User: The target is guanylate kinase from Enterococcus.

Target sequence: MNHCYLFIGPSGSGKTSLAEKAFAPEQKVISYTTRPPREGEEHGRDYYFISKKKFKQMVNDDQFAEYDVYDEEFYGIAKSTLREALTAGNCYDPITTTGFINLHRIFGDQMVPIWINISQETMIARLEKRATPEELERRLAIFQEDVESLERLKKFPNLIIINGEATLEEMLLQLRQALD

Starting minibinder: MRFFGRADMTPEERRFLREFLALRGVHSDEEYAQYLLERVPPGNEALRAEFERRLAEARRLAAQ

The two are predicted to dock like this:
Amino acid sequence: MNHCYLFIGPSGSGKTSLAEKAFAPEQKVISYTTRPPREGEEHGRDYYFISKKKFKQMVNDDQFAEYDVYDEEFYGIAKSTLREALTAGNCYDPITTTGFINLHRIFGDQMVPIWINISQETMIARLEKRATPEELERRLAIFQEDVESLERLKKFPNLIIINGEATLEEMLLQLRQALD
Amino acid sequence: MRFFGRADMTPEERRFLREFLALRGVHSDEEYAQYLLERVPPGNEALRAEFERRLAEARRLAAQ
């Protein structure tokens, strides 16, 4: 049985770095987006770049397993994308807790949540030195919400927890052992 | 100013955005600005400042 490994964790946890080190680029689940491609991005590699009209049609046709709005553009993971990726092999994506829950509702235990755990102190230490007091307060509030998200993930028996305090190499070893 | 979406959105695109946001419990300019702020990528201070400005304006108008 092939799996989709969904990397979840607070900002500064290293979830994207770990995911990209653990998996080949071709294993990443490719999302749809309504934003225009940036320099160097390619359709079908970085995103499926589509119009808002097409995105709306796909929503109306129930083609997305998960979608949301970021910076006033839509992003979504198509059901067909996940089905095809899982047929081809294991796949991965960095995602939010809510995103994982929505995917799990549709695909069940093929969706494997991987939580990258860090302390508040580590998150603060990984912030850019230029953070304003307002940015720090906001990031601390977001961190608290992320910790509460871990409690929601504990309901899933296939949850993998990685110690994000460790080095990237040590986190990779933890992940490979958990996947054996 | 068009709080639900960028100024270059068509009326149909703006209506779609509004319908989506309503499903997520977002019904006001203040709630939308907050929704966007929660989703700003780390390190994008220009985008954060834009949405903070929109939140402050929404709150000012709501206080009238």
């Amino acid at each position: 049985m092939n799996h989709c490994y969904l990397f979840i964790g607070p900002s500064g946890s290293g979830k994207t770095s770990l995911a990209e080190k653990a998996f080949a680029p071709e294993q990443k689940v490719i999302s749809y987006t309504t934003r225009p491609p940036r320099e160097g991005e390619e359709h079908g590699r970085d995103y499926y770049f589509i119009s808002k009209k097409k995105f709306k049609q796909m929503v109306n046709d129930d083609q997305f397993a998960e979608y949301d709005v970021y910076d006033e553009e839509f992003y979504g993971i198509a059901k067909s994308t996940l089905r095809e990726a899982l047929t081809a092999g294991n796949c991965y994506d960095p995602i939010t807790t809510t995103g994982f829950i929505n995917l799990h509702r549709i695909f069940g235990d093929q969706m494997v949540p991987i939580w990258i755990n860090i302390s508040q102190e580590t998150m603060i230490a990984r912030l850019e030195k230029r953070a304003t007091p307002e940015e720090l307060e906001r990031r601390l509030a977001i961190f608290q919400e992320d910790v509460e998200s871990l409690e929601r993930l504990k309901k899933f028996p296939n949850l993998i927890i990685i110690n994000g305090e460790a080095t990237l190499e040590e986190m990779l070893l933890q992940l490979r052992q958990a996947l054996d | 100013m068009r709080f639900f979406g960028r100024a270059d959105m068509t009326p149909e695109e703006r209506r779609f955005l509004r319908e989506f946001l309503a499903l997520r419990g977002v019904h006001s300019d203040e709630e939308y600005a907050q929704y966007l702020l929660e989703r700003v990528p780390p390190g994008n201070e220009a985008l954060r400042a834009e949405f903070e400005r929109r939140l402050a304006e929404a709150r000012r108008l709501a206080a009238q």

Expert: Every structure and every effect on binding discussed here is a computational prediction, and none is a measurement.

User: The first trial is G43→W in the binder. Does binding to the target drop?

Expert: Yes, it is predicted to drop. G43 sits in a binder loop and has no lasting contact with the target, and with tryptophan there the complex can no longer be placed reliably. No lost contact explains this. Glycine allows backbone shapes that other residues resist, so the loop may need that freedom or lack room for a large ring. The starting sequence remains the working design.

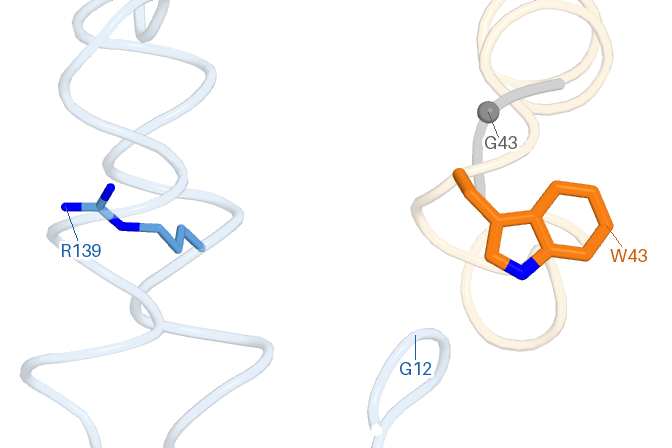
G43→W is shown with target G12 and R139, with the old side chain in gray, the new one in orange and target residues in blue. Each close-up shows one of several predicted models, with close polar atoms joined by dashes; the text counts only contacts that most of the models share.

User: Would you rate F16→L + L47→M as positive, negative or null for affinity?

Expert: Negative, most likely. F16, in the binder's first helix, lies against target F55, K56, V59 and F74, a largely hydrophobic patch. L47, in the third helix, rests on target D71. The variant has no dependable binding position. Leucine may cover the patch less well than an aromatic ring, but the methionine could also be responsible. Neither edit is kept.

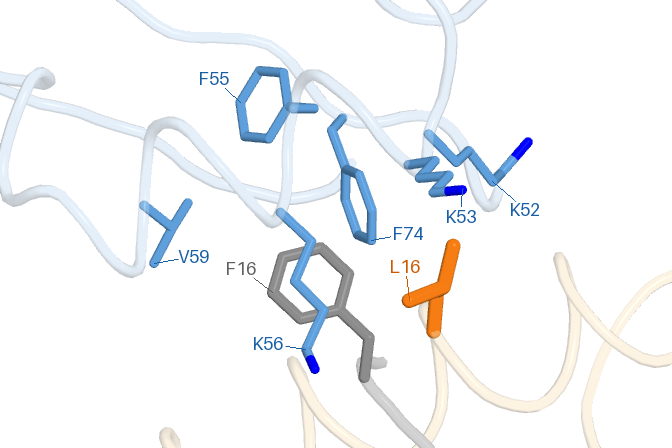
F16→L is shown with target K52, K53, F55, K56, V59 and F74.

User: What's the likely effect of E12→D?

Expert: Likely no real change. E12, in the first helix, forms a salt bridge with target K56. Aspartate keeps the charge but is a carbon shorter, and only grazes that lysine. This suggests that the full salt bridge contributes little. The working design keeps E12.

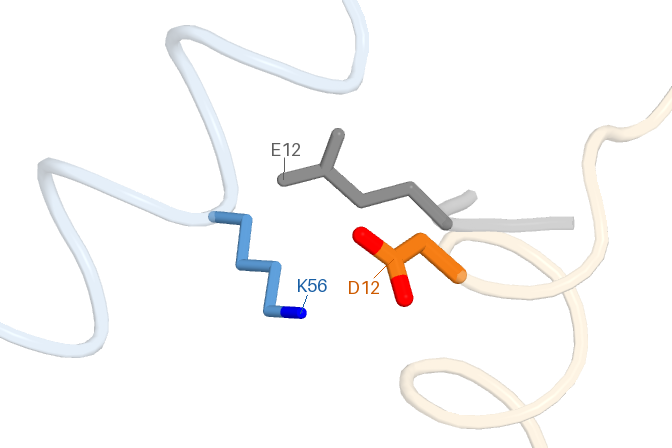
E12→D is shown with target K56.

User: Is it correct to say that L17→M + R39→K outperforms the working design?

Expert: Incorrect; it is predicted to bind far more weakly. L17, in the first helix, contacts target F74. R39, in the second, lies along target D68 and Y70 and forms a salt bridge with D68. After the edits, the binder's placement is uncertain. Both swaps look mild, but methionine is more flexible than leucine, and lysine lacks arginine's flat group of hydrogen-bond donors. Either could matter, and both are dropped.

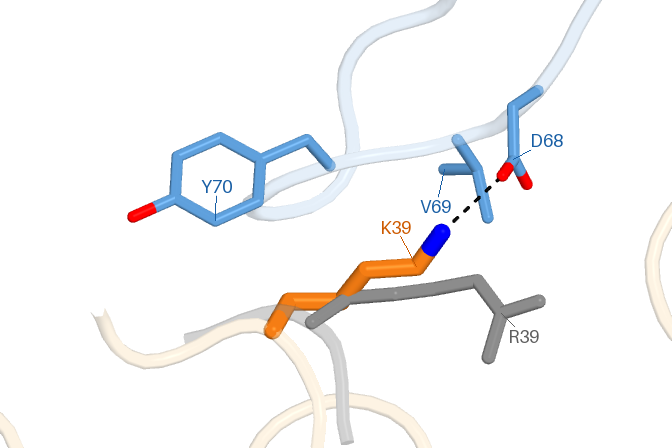
R39→K is shown with target D68, V69 and Y70.

User: Does the R54→V variant bind the target more tightly than the working design?

Expert: No; predicted binding is much weaker. R54, in the third helix, makes a salt bridge with E72 in a target loop, and the valine variant yields no trustworthy arrangement of the complex. Valine cannot pair with a carboxylate and is also a poorer helix former, so the cost may lie in the interface, the fold or both. R54 stays.

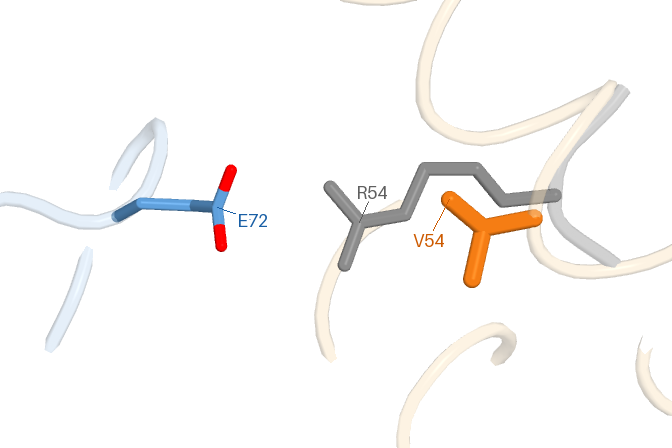
R54→V is shown with target E72, with the variant laid onto the earlier design's pose.

User: Is E12→Q + E45→Q deleterious to binding?

Expert: Yes, strongly so in the prediction. Binder E12 pairs with target K56, while E45, in the third helix, sits near the like charge of target E135. Making both neutral should remove an attraction and ease a repulsion, yet the binder no longer settles into a clear position. The contacts don't explain so large a loss, especially as E12→D loosens the same salt bridge at no apparent cost. Both glutamates remain.

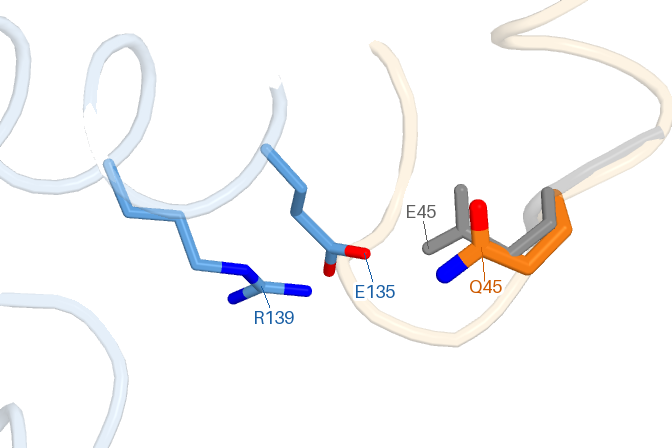
E45→Q is shown with target E135 and R139, with the variant laid onto the earlier design's pose.

User: Judge the L36→R variant: does binding drop?

Expert: Yes, the predicted drop is large. L36, in the second helix, rests against target E72. An arginine could in principle pair with that glutamate, but no reliable binding position emerges. The site may need a nonpolar side chain, perhaps to support the binder's own helix packing as well. The working design is unchanged.

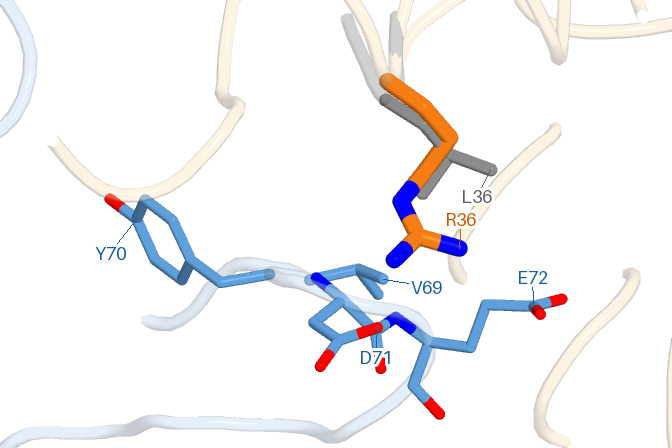
L36→R is shown with target V69, Y70, D71 and E72, with the variant laid onto the earlier design's pose.

User: How does P41→S rate for affinity: positive, negative or null?

Expert: Most likely positive, and by a wide margin. P41, in the loop after the second helix, makes no consistent contact. Serine hydrogen-bonds to target D71 through both its backbone and its side chain. Proline has neither a backbone NH nor a hydroxyl, so supplying donors to this aspartate plausibly explains the gain.

Nearby, binder Y35 and L36 now pack against target V69, while binder Y32 loses its hold on target E72. A like-charge approach between binder R15 and target K56 disappears, and another appears between binder E38 and target E145. The P41→S variant becomes the working design.

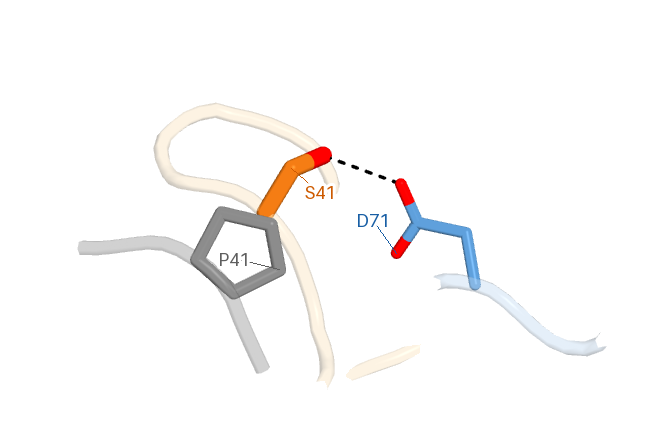
P41→S is shown with target D71.

User: What is F20→V + F51→W likely to do?

Expert: It likely brings a gain in binding. F20, in the first helix, covers target Y67, D68, V69 and F74, and the smaller valine keeps only Y67 and F74. F51, in the third helix, lies against target E72 in the working design. Tryptophan preserves that contact and adds a hydrogen bond, which its ring NH can donate and phenylalanine cannot.

Binder M9, F16 and R24 also gain packing on target E72, K52 and Y67, respectively. The new hydrogen bond may help, or valine may let the helix seat better, but the pair doesn't separate these possibilities. Both edits join P41→S in the working design.

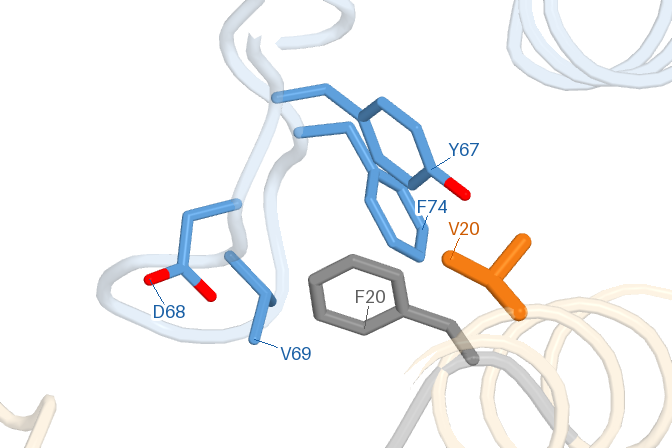
F20→V is shown with target Y67, D68, V69 and F74.

User: Would it be correct to say that E38→S + N44→Q outperforms the working design?

Expert: No, it is predicted to underperform. Serine removes the like-charge approach between E38, in the second helix, and target E145, and just brushes target I142. Binder loop residue N44 lightly touches target D71, a contact glutamine doesn't maintain.

The binder also shifts. Its R6 gains a salt bridge with target E73, but its E19 loses one with K56, and F16 and R24 lose their packing on target K52 and Y67. Any relief from repulsion seems outweighed, and neither edit is carried forward.

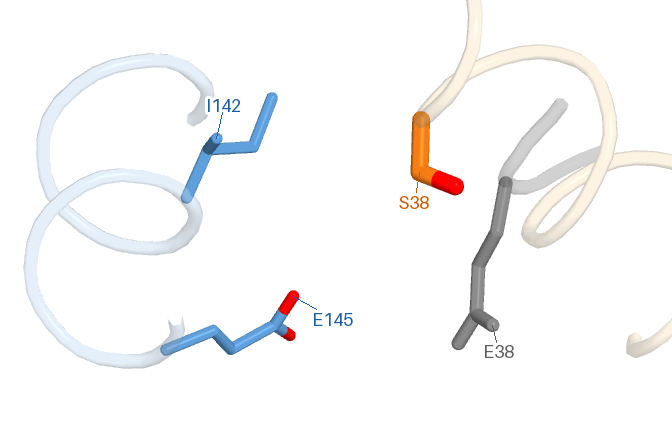
E38→S is shown with target I142 and E145.

User: With L23→E, does the binder hold the target more tightly?

Expert: No; binding is expected to be weaker. L23, in the first helix, makes glancing contact with target V59 and Y67, and glutamate finds no stable partner. Even a light nonpolar contact may be worth keeping, or a charge may be costly beside this hydrophobic surface. L23 stays.

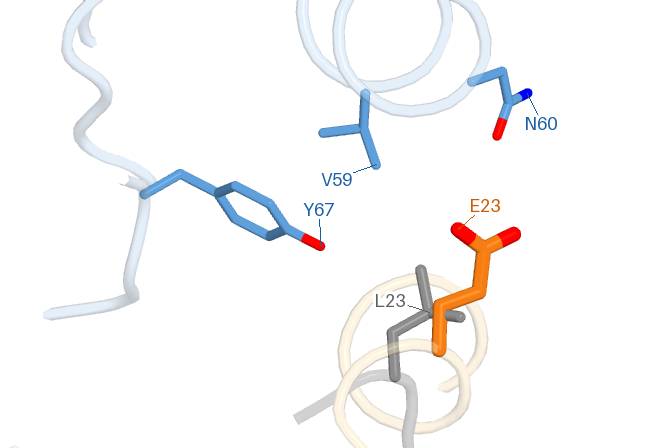
L23→E is shown with target V59, N60 and Y67.

User: Is F16→M + E45→L deleterious?

Expert: Yes, it is predicted to be highly deleterious. Binder F16 packs against target K52, F55, K56 and F74. Methionine touches K52, K53 and K56, leaving both aromatic partners behind. Binder E45 has no persistent contact in the working design, whereas leucine reaches target E135. The binder moves, and its Y35, L36 and R39 all come away from target V69.

Losing the aromatic contacts is a plausible cause and fits the trial containing F16→L. However, both trials that replace E45 also fare badly, and neither position is tested alone. The edits are discarded.

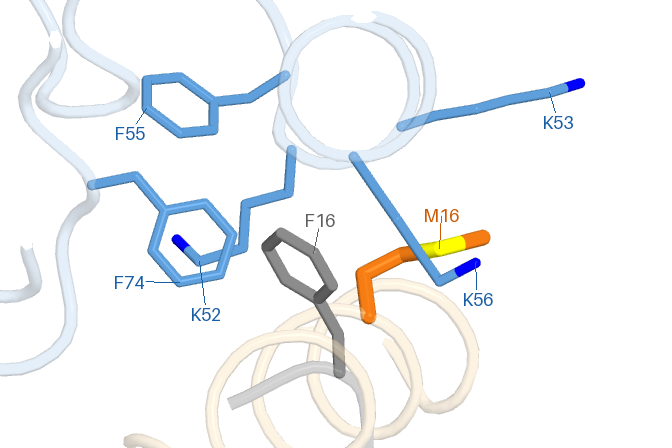
F16→M is shown with target K52, K53, F55, K56 and F74.

User: Now judge L36→M: does binding drop?

Expert: No, it holds steady in the prediction. Binder L36 packs on target V69, and methionine keeps that contact while also reaching E72, with no evident benefit. Together with L36→R in the starting design, this suggests that nonpolar character matters more here than exact shape. The working design retains leucine.

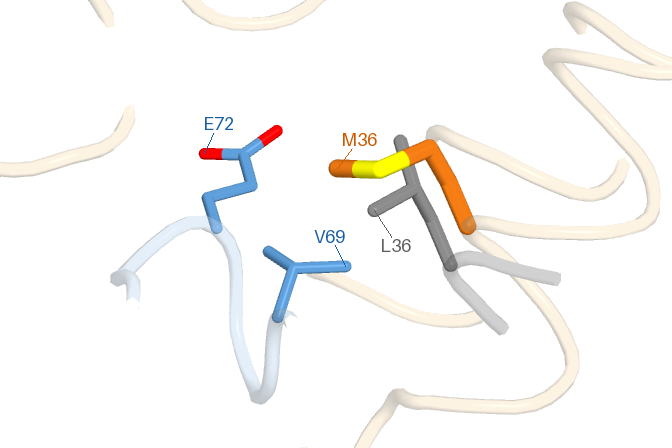
L36→M is shown with target V69 and E72.

User: Is R39→Y positive, negative or null for affinity?

Expert: Strongly negative, most likely. In the working design, R39 lies along target D68, V69 and Y70, forms a salt bridge with D68 and makes a backbone-to-backbone hydrogen bond with D71. Tyrosine keeps only the Y70 packing and the backbone bond. Binder Y35 also loses target V69, and a new salt bridge between binder R24 and target E66 evidently doesn't compensate.

This single edit points to the importance of the arginine side chain. The loss with L17→M + R39→K is consistent with positive charge alone being insufficient, though it doesn't prove that. R39 is kept.

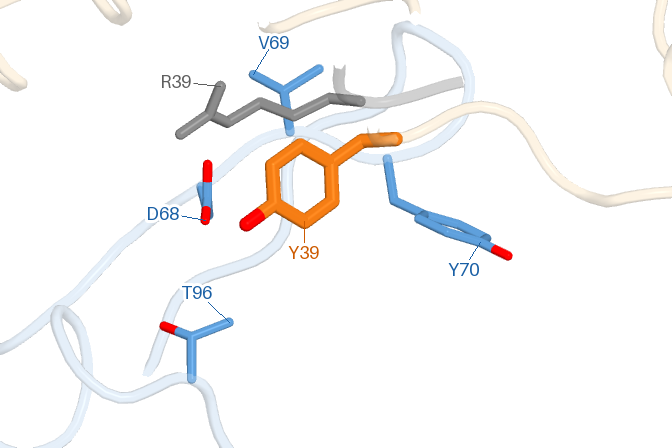
R39→Y is shown with target D68, V69, Y70 and T96.

User: What's the likely effect of M9→F + E19→F?

Expert: Likely a loss in binding. Binder loop residue M9 contacts target E72, and phenylalanine adds contact with K52. At position 19, in the first helix, phenylalanine gives up the salt bridge to target K56 and gains no regular partner. Binder E12 takes over that lysine, while F16 loses target K52 and R24 loses its packing on Y67. The lost E19 pairing may contribute, or F9 may displace F16 from K52. Neither edit is adopted.

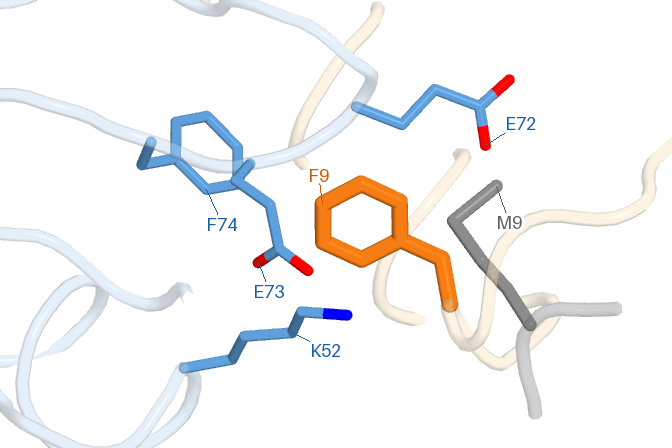
M9→F is shown with target K52, E72, E73 and F74.

User: Which design comes out best overall?

Expert: The one carrying F20→V + P41→S + F51→W. It is predicted to bind far better than the starting design, and its interface is modelled with confidence.

Final sequence: MRFFGRADMTPEERRFLREVLALRGVHSDEEYAQYLLERVSPGNEALRAEWERRLAEARRLAAQ

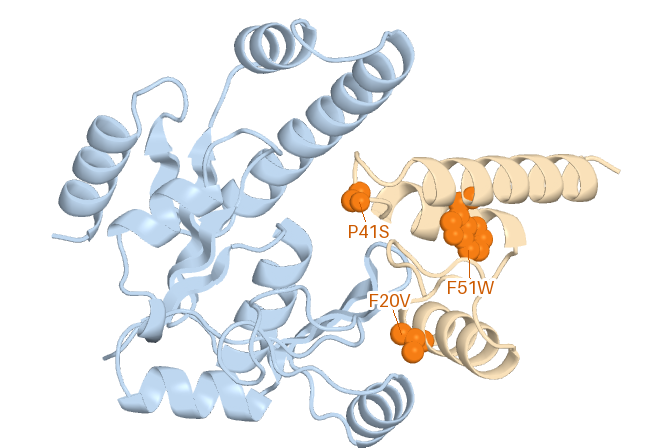
The whole final complex is shown with the target in pale blue, the binder in pale orange and the side chains that differ from the start as orange spheres.

User: What does this target want from a binder?

Expert: The predictions favor hydrogen-bond donors along the target's acidic stretch from D68 to E72. The clearest evidence is for binder S41 at D71 and R39 at D68, each tested by a single edit. Binder Y35 also hydrogen-bonds to D68, and W51 to E72, though the tryptophan's benefit is seen only together with V20.

They also favor nonpolar cover for target F55, Y67, V69 and F74. That means an aromatic ring at binder position 16, on the evidence of paired edits, and aliphatic side chains at 17, 20 and 23, with leucine or methionine at 36. Binder E19 supplies an opposite charge for target K56.

The predictions argue against proline at 41, tryptophan at 43, glutamate at 23, arginine at 36 and tyrosine at 39. R54 is worth retaining too: replacing it with valine is costly in the starting design, although its salt bridge is absent from the final interface. Finally, neither removing a like charge nor adding a contact is enough in itself, particularly when the binder's existing contacts are disturbed.